Substitutions in a minibinder against a Haloferax pterin cluster protein

The target is a pterin cluster protein from an unclassified Haloferax.

Target sequence: MTTTVEVNLTGHVRSAAGTHQVEFTFAGETLRAFLDAFFEAYDVRDLVIAEREADATTRGWARVEQPPGTWRKNPEGEQTRPYARVLVNGVFNENLDGFDTLLEDGDRVALMKPFLYCV

Starting binder sequence: SRSYYEAINDLQSADDEEAIELLDELEVMLEEGKMSPRQIYVLIYVIADMLQEDRSKRVKRRMIRLLRKLIKRVKLSEEFKRELYKIIEEAESQ

Backbone model:
């Protein structure tokens, strides 16, 4: 099973990838499967995935909920799980199912360097 | 006219000429009260990220104008606002 999405690359990710848009086909149907395949093709993982709060582009961000599955707060100053703020059809993955979000053919996915600020 | 979600997605892939048109459309949606607080927050994030791209001064000025209006329409932490204004200042210096 393969899924094809339109990927928008913005900010620092656009600069590192050398393009602003690409149609991308991957095996599977989850955001996680998409990201795994995409990072094999484009060397931008360290810009898109924040492993720790200090890896984000700005400091002073409030804690965010855990990315995979149920969104809950991470411990302050620590991120025990990788997270990203990926837009799927204009909605942040944290407001969907995190990395377990199901993607469909023709979905529009935006990759950008995460900000860790809360609303 | 296109929806908010279509405009956001199109903005992220737009060249400079298209970006100006989309920014104007989004500004109209904002002024007409057609954006929820969550949509305003997403657009703040998207514009702040895009201001860090290599774009023309004309596009950056339009992005900054809209961003300043968005900041006034939602409640943001002082720290987030401070970082947003740092991004604006850096973009204006280029």
């Amino acid at each position: 099973m393969t899924t094809t999405v339109e990927v928008n690359l913005t900010g620092h990710v656009r600069s590192a990838a050398g393009t602003h848009q690409v149609e991308f086909t991957f095996a599977g149907e989850t955001l996680r499967a998409f990201l795994d395949a995409f990072f094999e093709a484009y060397d931008v993982r360290d810009l898109v995935i924040a492993e720790r709060e200090a890896d984000a582009t700005t400091r002073g961000w409030a804690r965010v909920e855990q990315p995979p599955g149920t969104w809950r707060k991470n411990p302050e100053g620590e991120q025990t799980r990788p997270y990203a703020r990926v837009l799927v059809n204009g909605v942040f993955n944290e407001n969907l199912d995190g990395f377990d979000t199901l993607l469909e053919d023709g979905d529009r996915v935006a990759l950008m360097k995460p900000f860790l600020y809360c609303v | 006219s296109r929806s908010y979600y279509e405009a956001i997605n199109d903005l992220q892939s737009a060249d400079d000429e298209e970006a100006i048109e989309l920014l104007d459309e989004l500004e109209v949606m904002l002024e007409e009260g057609k954006m929820s607080p969550r949509q305003i927050y997403v657009l703040i994030y998207v514009i702040a990220d895009m201001l860090q791209e290599d774009r023309s001064k004309r596009v950056k000025r339009r992005m900054i104008r809209l961003l300043r209006k968005l900041i006034k329409r939602v409640k943001l932490s002082e720290e987030f606002k401070r970082e947003l204004y740092k991004i604006i200042e850096e973009a204006e210096s280029q």

All structures and binding outcomes here are computed predictions rather than measurements.

1. Imagine a mutant that differs only by Q12E from the reference, the best design so far (here the starting binder). How would its predicted affinity compare? Much lower. In the binder's first helix, Gln12 rests against target Asn8 and Thr10, whereas the glutamate mutant cannot be placed reliably. A charge may be costly beside these neutral residues.

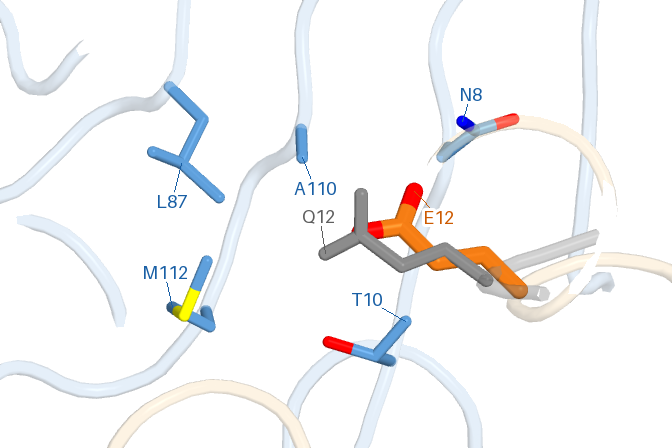
Q12E overlaid on the reference near target Asn8 and Thr10, with the old side chain gray, the new one orange and target residues blue. Only one of the repeated predictions is pictured each time, with dashes for its possible hydrogen bonds; some don't hold up in repeat predictions, and the text doesn't count them.

2. What is the effect of D49L on predicted binding? Strongly negative. Asp49, in the binder's third helix, hydrogen-bonds to target Thr10 and the Gly11 backbone while touching Met112 and Phe115. Leucine keeps only the nonpolar contacts, suggesting that the site needs a hydrogen-bonding group.

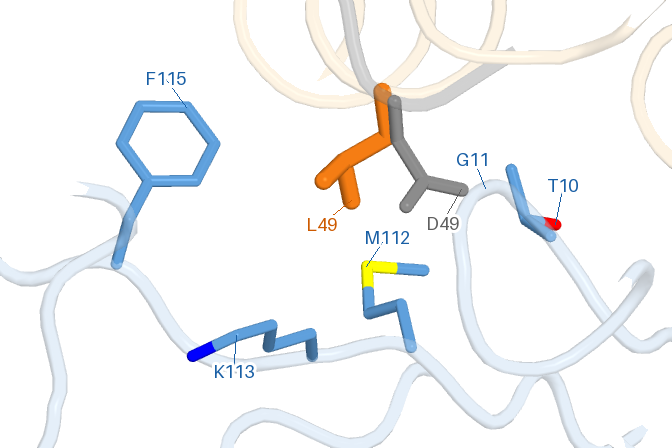
D49L with target Thr10, Gly11, Met112 and Phe115.

3. Does R38E/Y41I give better predicted affinity than the reference has? No, poorer. In the third helix, Arg38 lies against target Asn95, and Tyr41 hydrogen-bonds to target Arg85 and touches Phe92 and Val119. Glu38 finds no lasting partner, and Ile41 only grazes Val119. Either loss could be responsible.

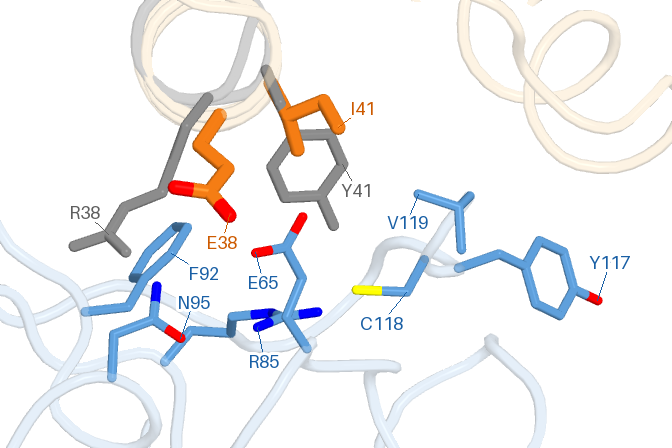
R38E/Y41I with target Arg85, Phe92, Asn95 and Val119.

4. With R38Q alone, how would predicted affinity compare? It is roughly unchanged, so the reference stays. The binder's side chain trades target Asn95 for Pro67. Its positive charge appears dispensable, which casts some suspicion on Y41I in the previous mutant, although glutamate may behave differently from glutamine.

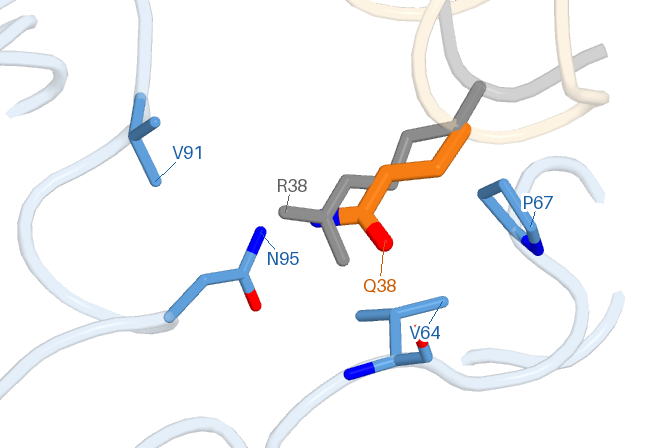
R38Q with target Pro67 and Asn95.

5. What does D10F do to predicted binding? It weakens it. Asp10, in the first helix, forms a salt bridge with target Arg108. Phenylalanine makes no persistent contact, and binder Asn9 also loses its backbone hydrogen bond to Arg108. The charge pairing probably helps secure this helix.

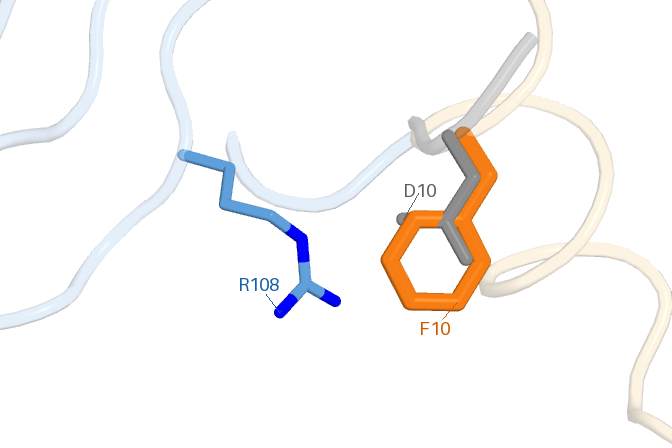
D10F with target Arg108.

6. Does R38N/A48R improve predicted affinity? No, it is far poorer. In the reference, binder Arg38 touches target Asn95 and binder Ala48 meets target Phe115, but the mutant yields no trustworthy complex. Since position 38 accepts glutamine, a long, charged residue at 48 is the likelier cause, though neither substitution is tested alone.

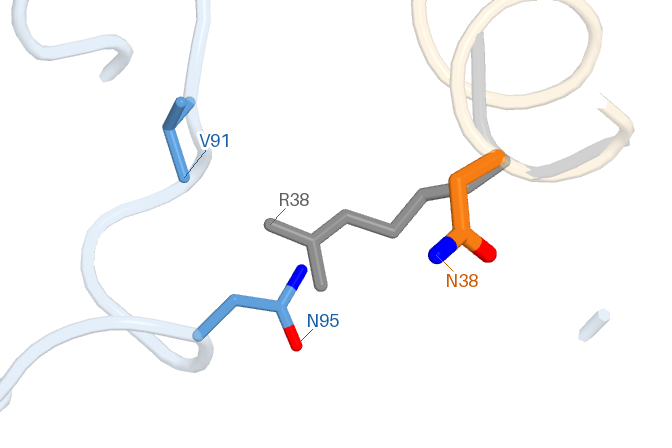
R38N, from R38N/A48R, overlaid on the reference near target Val91 and Asn95.

7. Suppose the only change is D49K. How would predicted affinity compare? Much lower, and the binding mode is uncertain. Lysine is longer than aspartate and cannot accept hydrogen bonds through its side chain, so it is probably a poor substitute beside target Thr10 and Gly11.

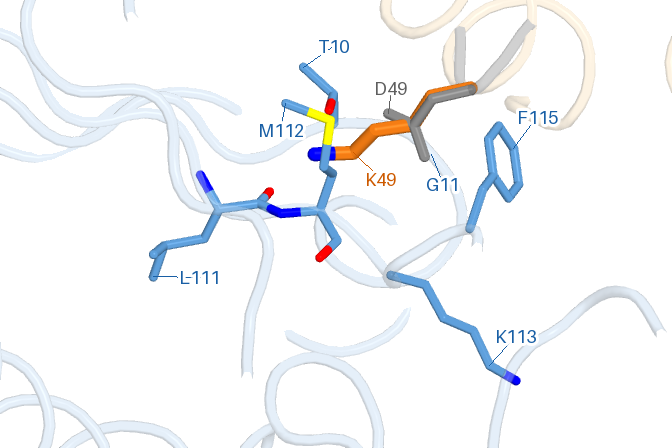
D49K overlaid on the reference near target Thr10, Gly11 and Met112.

8. What is the effect of Q52Y on predicted binding? Positive, and this mutant becomes the reference. Gln52, at the end of the third helix, hydrogen-bonds to target His12. Tyrosine gives up that bond but spreads across Gly11, His12 and Lys113. Binder Asp49 gains a hydrogen bond to the target's Lys113 backbone, and binder Glu79 reaches target Tyr117. The broad ring seems to suit these loops better than one polar link.

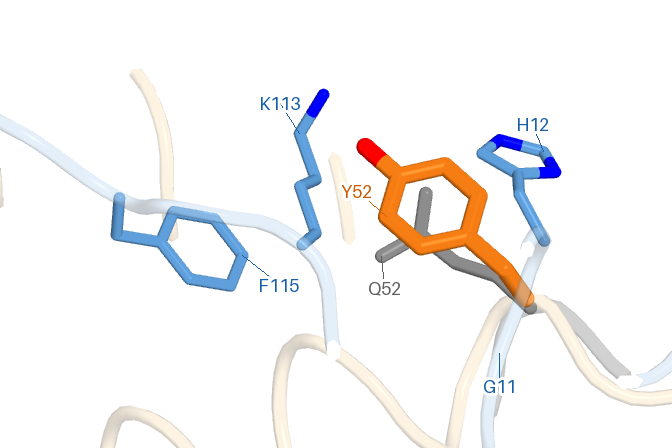
Q52Y with target Gly11, His12 and Lys113.

9. Does D49S/E53D give better predicted affinity? No, about equal, and it is not carried forward. The binder settles a little differently. Ser49 keeps the hydrogen bond to target Thr10 but not those to the Gly11 and Lys113 backbone. In the loop after the third helix, Asp53 preserves Glu53's salt bridge to target Arg14 and hydrogen bond to Gly11. Keeping these polar links may explain the tolerance.

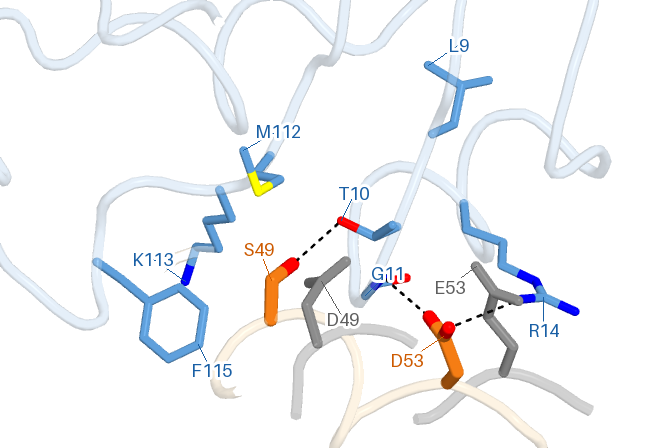
D49S/E53D with target Thr10, Gly11, Arg14 and Met112.

10. Imagine the reference with E53T/E79M. How would predicted affinity compare? Much lower. Thr53 merely brushes target Thr10 and Gly11, without the Arg14 salt bridge. In the fifth helix, Met79 leaves target Tyr117 for faint contact with Arg59 and Gly60, and the binder shifts. Losing the charge pair is a plausible cause, but the two substitutions cannot be separated.

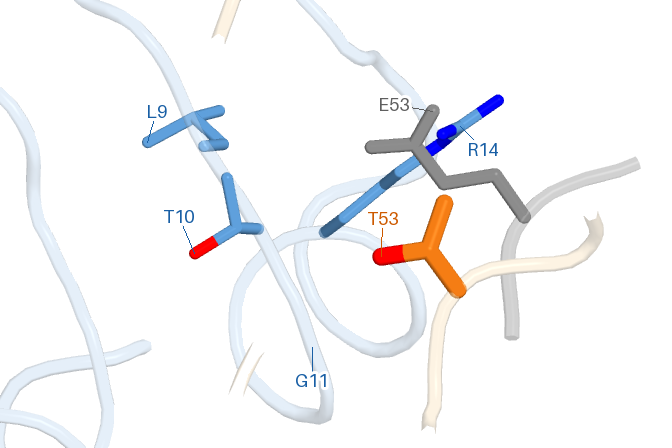
E53T, from E53T/E79M, with target Thr10, Gly11 and Arg14.

11. What is the effect of E83Y on predicted binding? Strongly negative. Both residues touch target Tyr117 from the fifth helix, but with tyrosine the binder moves. Its Gln12 leaves target Asn8, and its Tyr45 loses a hydrogen bond to the Tyr117 backbone. The bulkier ring may fit only by displacing the rest of the interface.

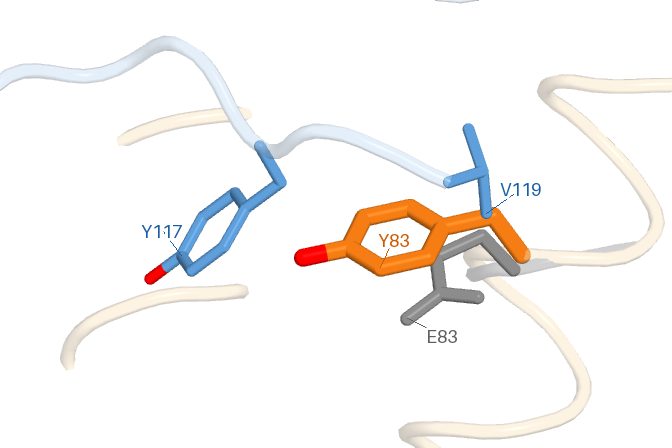
E83Y with target Tyr117 and Val119, the reference binder overlaid on the mutant's position.

12. Does R55V/F80Q improve predicted affinity? No, it is far poorer. Valine removes a positive charge from the binder's loop near target Arg14, which ought to ease repulsion. In the fifth helix, Gln80 swaps Phe80's contact with target Tyr117 for a backbone hydrogen bond, while binder Asp49 loses its bonds to target Gly11 and Lys113. The missing ring may be the problem, though neither change is isolated.

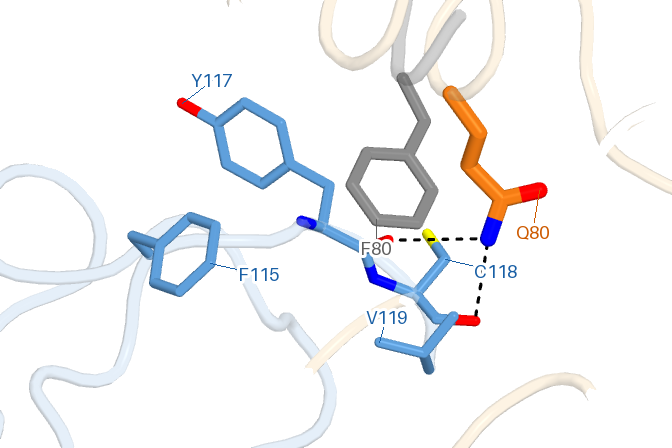
F80Q, from R55V/F80Q, with target Phe115, Tyr117 and Cys118.

13. If the only change is I87D, how would predicted affinity compare? Much lower. Ile87, in the binder's fifth helix, leans on target Phe115. The mutant docks in a different arrangement, with Asp87 bonding to target Gly11 and Arg14. These new polar links apparently cannot make up for the original fit.

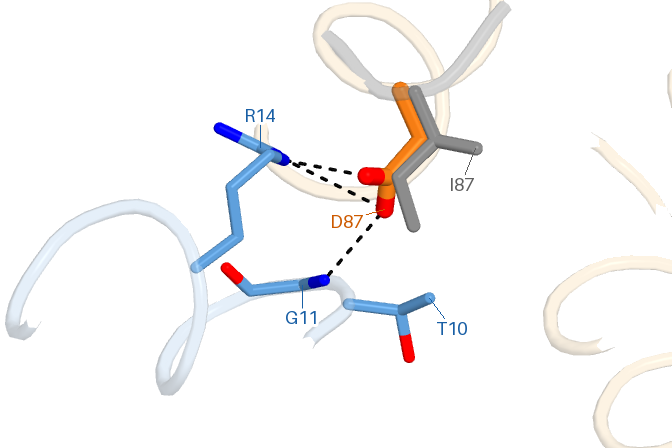
I87D with target Thr10, Gly11 and Arg14, the reference binder overlaid on the mutant's position.

14. What does E53D alone do to predicted binding? It weakens it. Aspartate still bonds to target Arg14 and Gly11 but loses glutamate's snug contact with them and Thr10. Binder Asp49 and Tyr52 both lose links to target Lys113. Shorter reach may matter beside Asp49, since the same substitution is tolerated with Ser49; the contacts do not explain that difference.

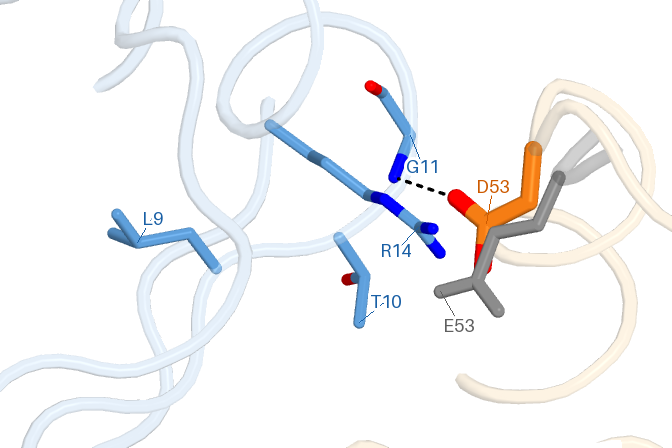
E53D with target Thr10, Gly11 and Arg14.

15. Does S13V/L76I give better predicted affinity? Yes, and this mutant becomes the reference. In the first helix, Ser13 only skims the target, whereas valine sits firmly against target Asn8, His20 and Gln21. Binder Gln12 also gains a hydrogen bond to Asn8. Loop position 76 remains marginal, near target Val119. Valine's added bulk is the likelier source of the gain, but it is not tested alone.

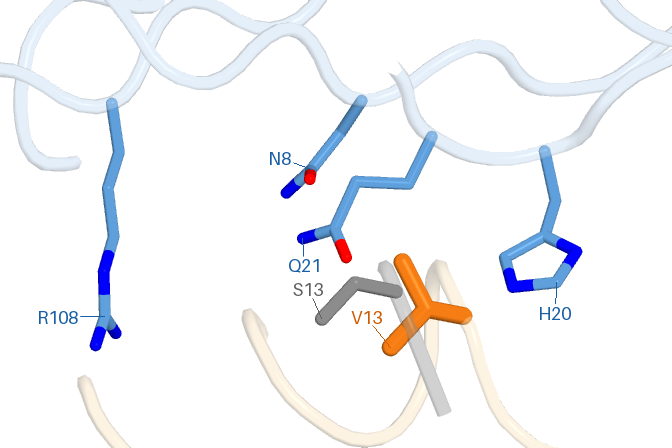
S13V, from S13V/L76I, with target Asn8, His20 and Gln21.

16. Picture the reference with E53N. How would predicted affinity compare? Lower. Asparagine keeps the hydrogen bond to the target's Gly11 backbone and adds one to Ser15, but the Arg14 salt bridge disappears. Together with the aspartate result, this suggests that both charge and length help here.

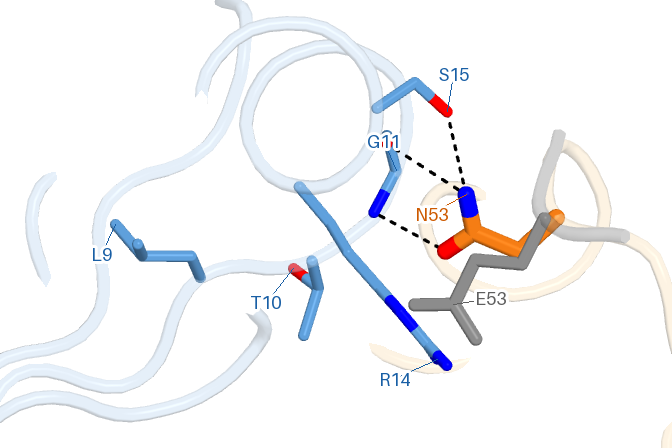
E53N with target Gly11, Arg14 and Ser15.

17. What is the effect of A48I on predicted binding? Strongly negative. Isoleucine touches target Phe115 just as alanine does, but the binder shifts, and its Asp49 and Tyr52 lose their links to target Lys113. Like the earlier arginine mutant, this points to little spare room at position 48.

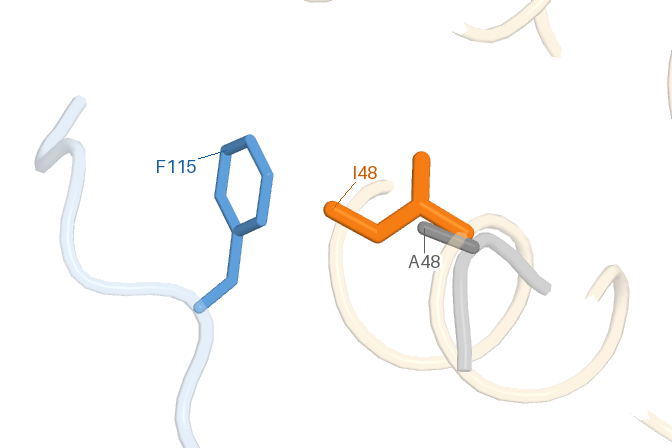
A48I with target Phe115.

18. Does N9M improve predicted affinity? Yes, and the mutant becomes the reference. In the first helix, Asn9 hydrogen-bonds to target Asn8 and touches Arg108. Methionine holds Asn8 through a backbone hydrogen bond and extends over target Leu87, Asn89, Gly90, Arg108, Val109 and Ala110. Its flexible, nonpolar chain probably fills a partly hydrophobic patch that asparagine leaves open.

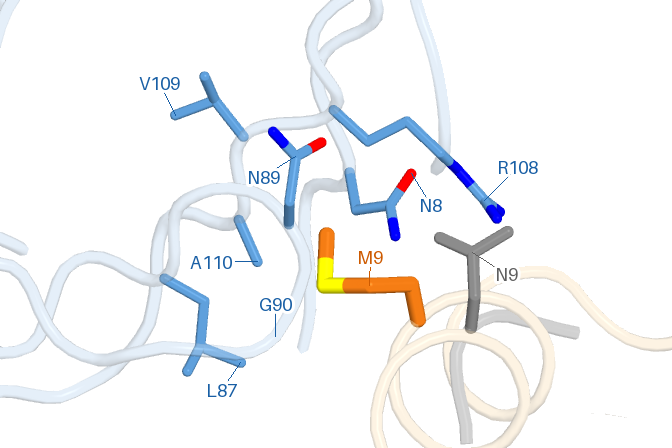
N9M with target Asn8, Leu87, Arg108, Val109 and Ala110.

19. Imagine the reference with Q12Y/D49A. How would predicted affinity compare? Much lower. Tyr12 adds contact with target Ala110 but loses the hydrogen bond to Asn8. Ala49 forfeits all of aspartate's hydrogen bonds and touches only target Pro114. The binder shifts, pulling its Tyr52 off target Gly11 and Lys113. This fits a need for polar anchors, without showing which loss matters more.

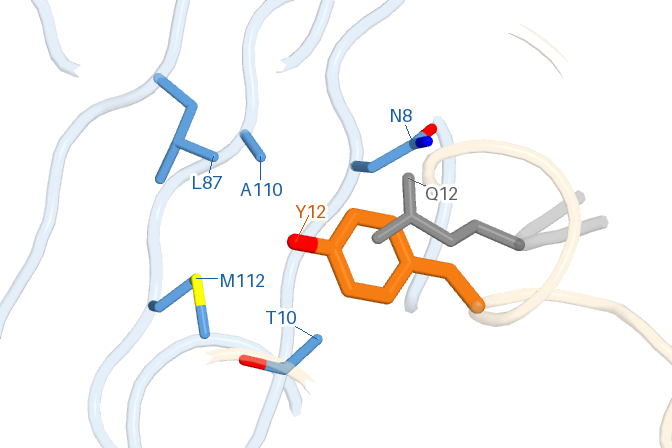
Q12Y, from Q12Y/D49A, with target Asn8, Thr10 and Ala110.

The best design carries N9M/S13V/Q52Y/L76I. It is predicted to bind far better than the starting binder, with a confidently modelled interface.

Final binder sequence: SRSYYEAIMDLQVADDEEAIELLDELEVMLEEGKMSPRQIYVLIYVIADMLYEDRSKRVKRRMIRLLRKLIKRVKISEEFKRELYKIIEEAESQ

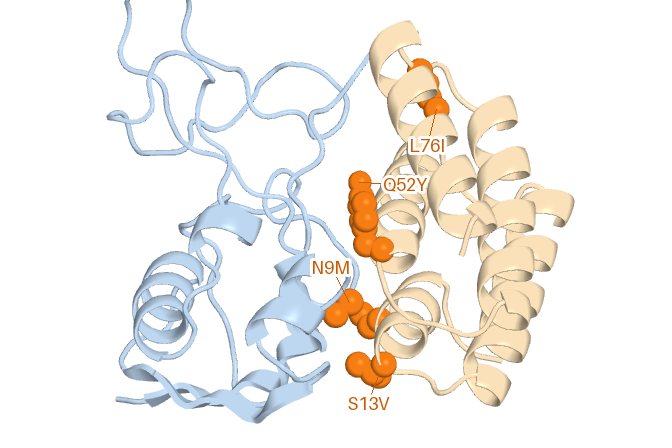
The final complex, with the target pale blue, the binder pale orange and the substituted side chains as orange spheres.

The predictions favor a binder with a polar core of contacts and well-fitted nonpolar surface around it. At the target's Thr10 and Gly11 loop, they favor a small hydrogen-bonding residue at binder position 49: aspartate, or serine when paired with Asp53. Beside Asp49, glutamate at 53 is the preferred partner for target Arg14. Binder Asp10 pairs with target Arg108, and neutral Gln12 bonds to target Asn8.

Added bulk is favored at binder position 9, where methionine covers target Leu87 and Ala110, at 52, where tyrosine lies across target His12 and Lys113, and probably at 13, with valine. Around target Phe115, the predictions favor keeping binder Ala48 small and Ile87 nonpolar, and probably Phe80 aromatic. Binder Tyr41 also seems worth keeping, and Tyr45 makes broad contact but is untested. Position 38 tolerates glutamine. The changes to avoid are a negative charge at 12 or 87, a large residue at 48, tyrosine at 83, leucine or lysine at 49, and loss of the acidic groups at 10 and 53.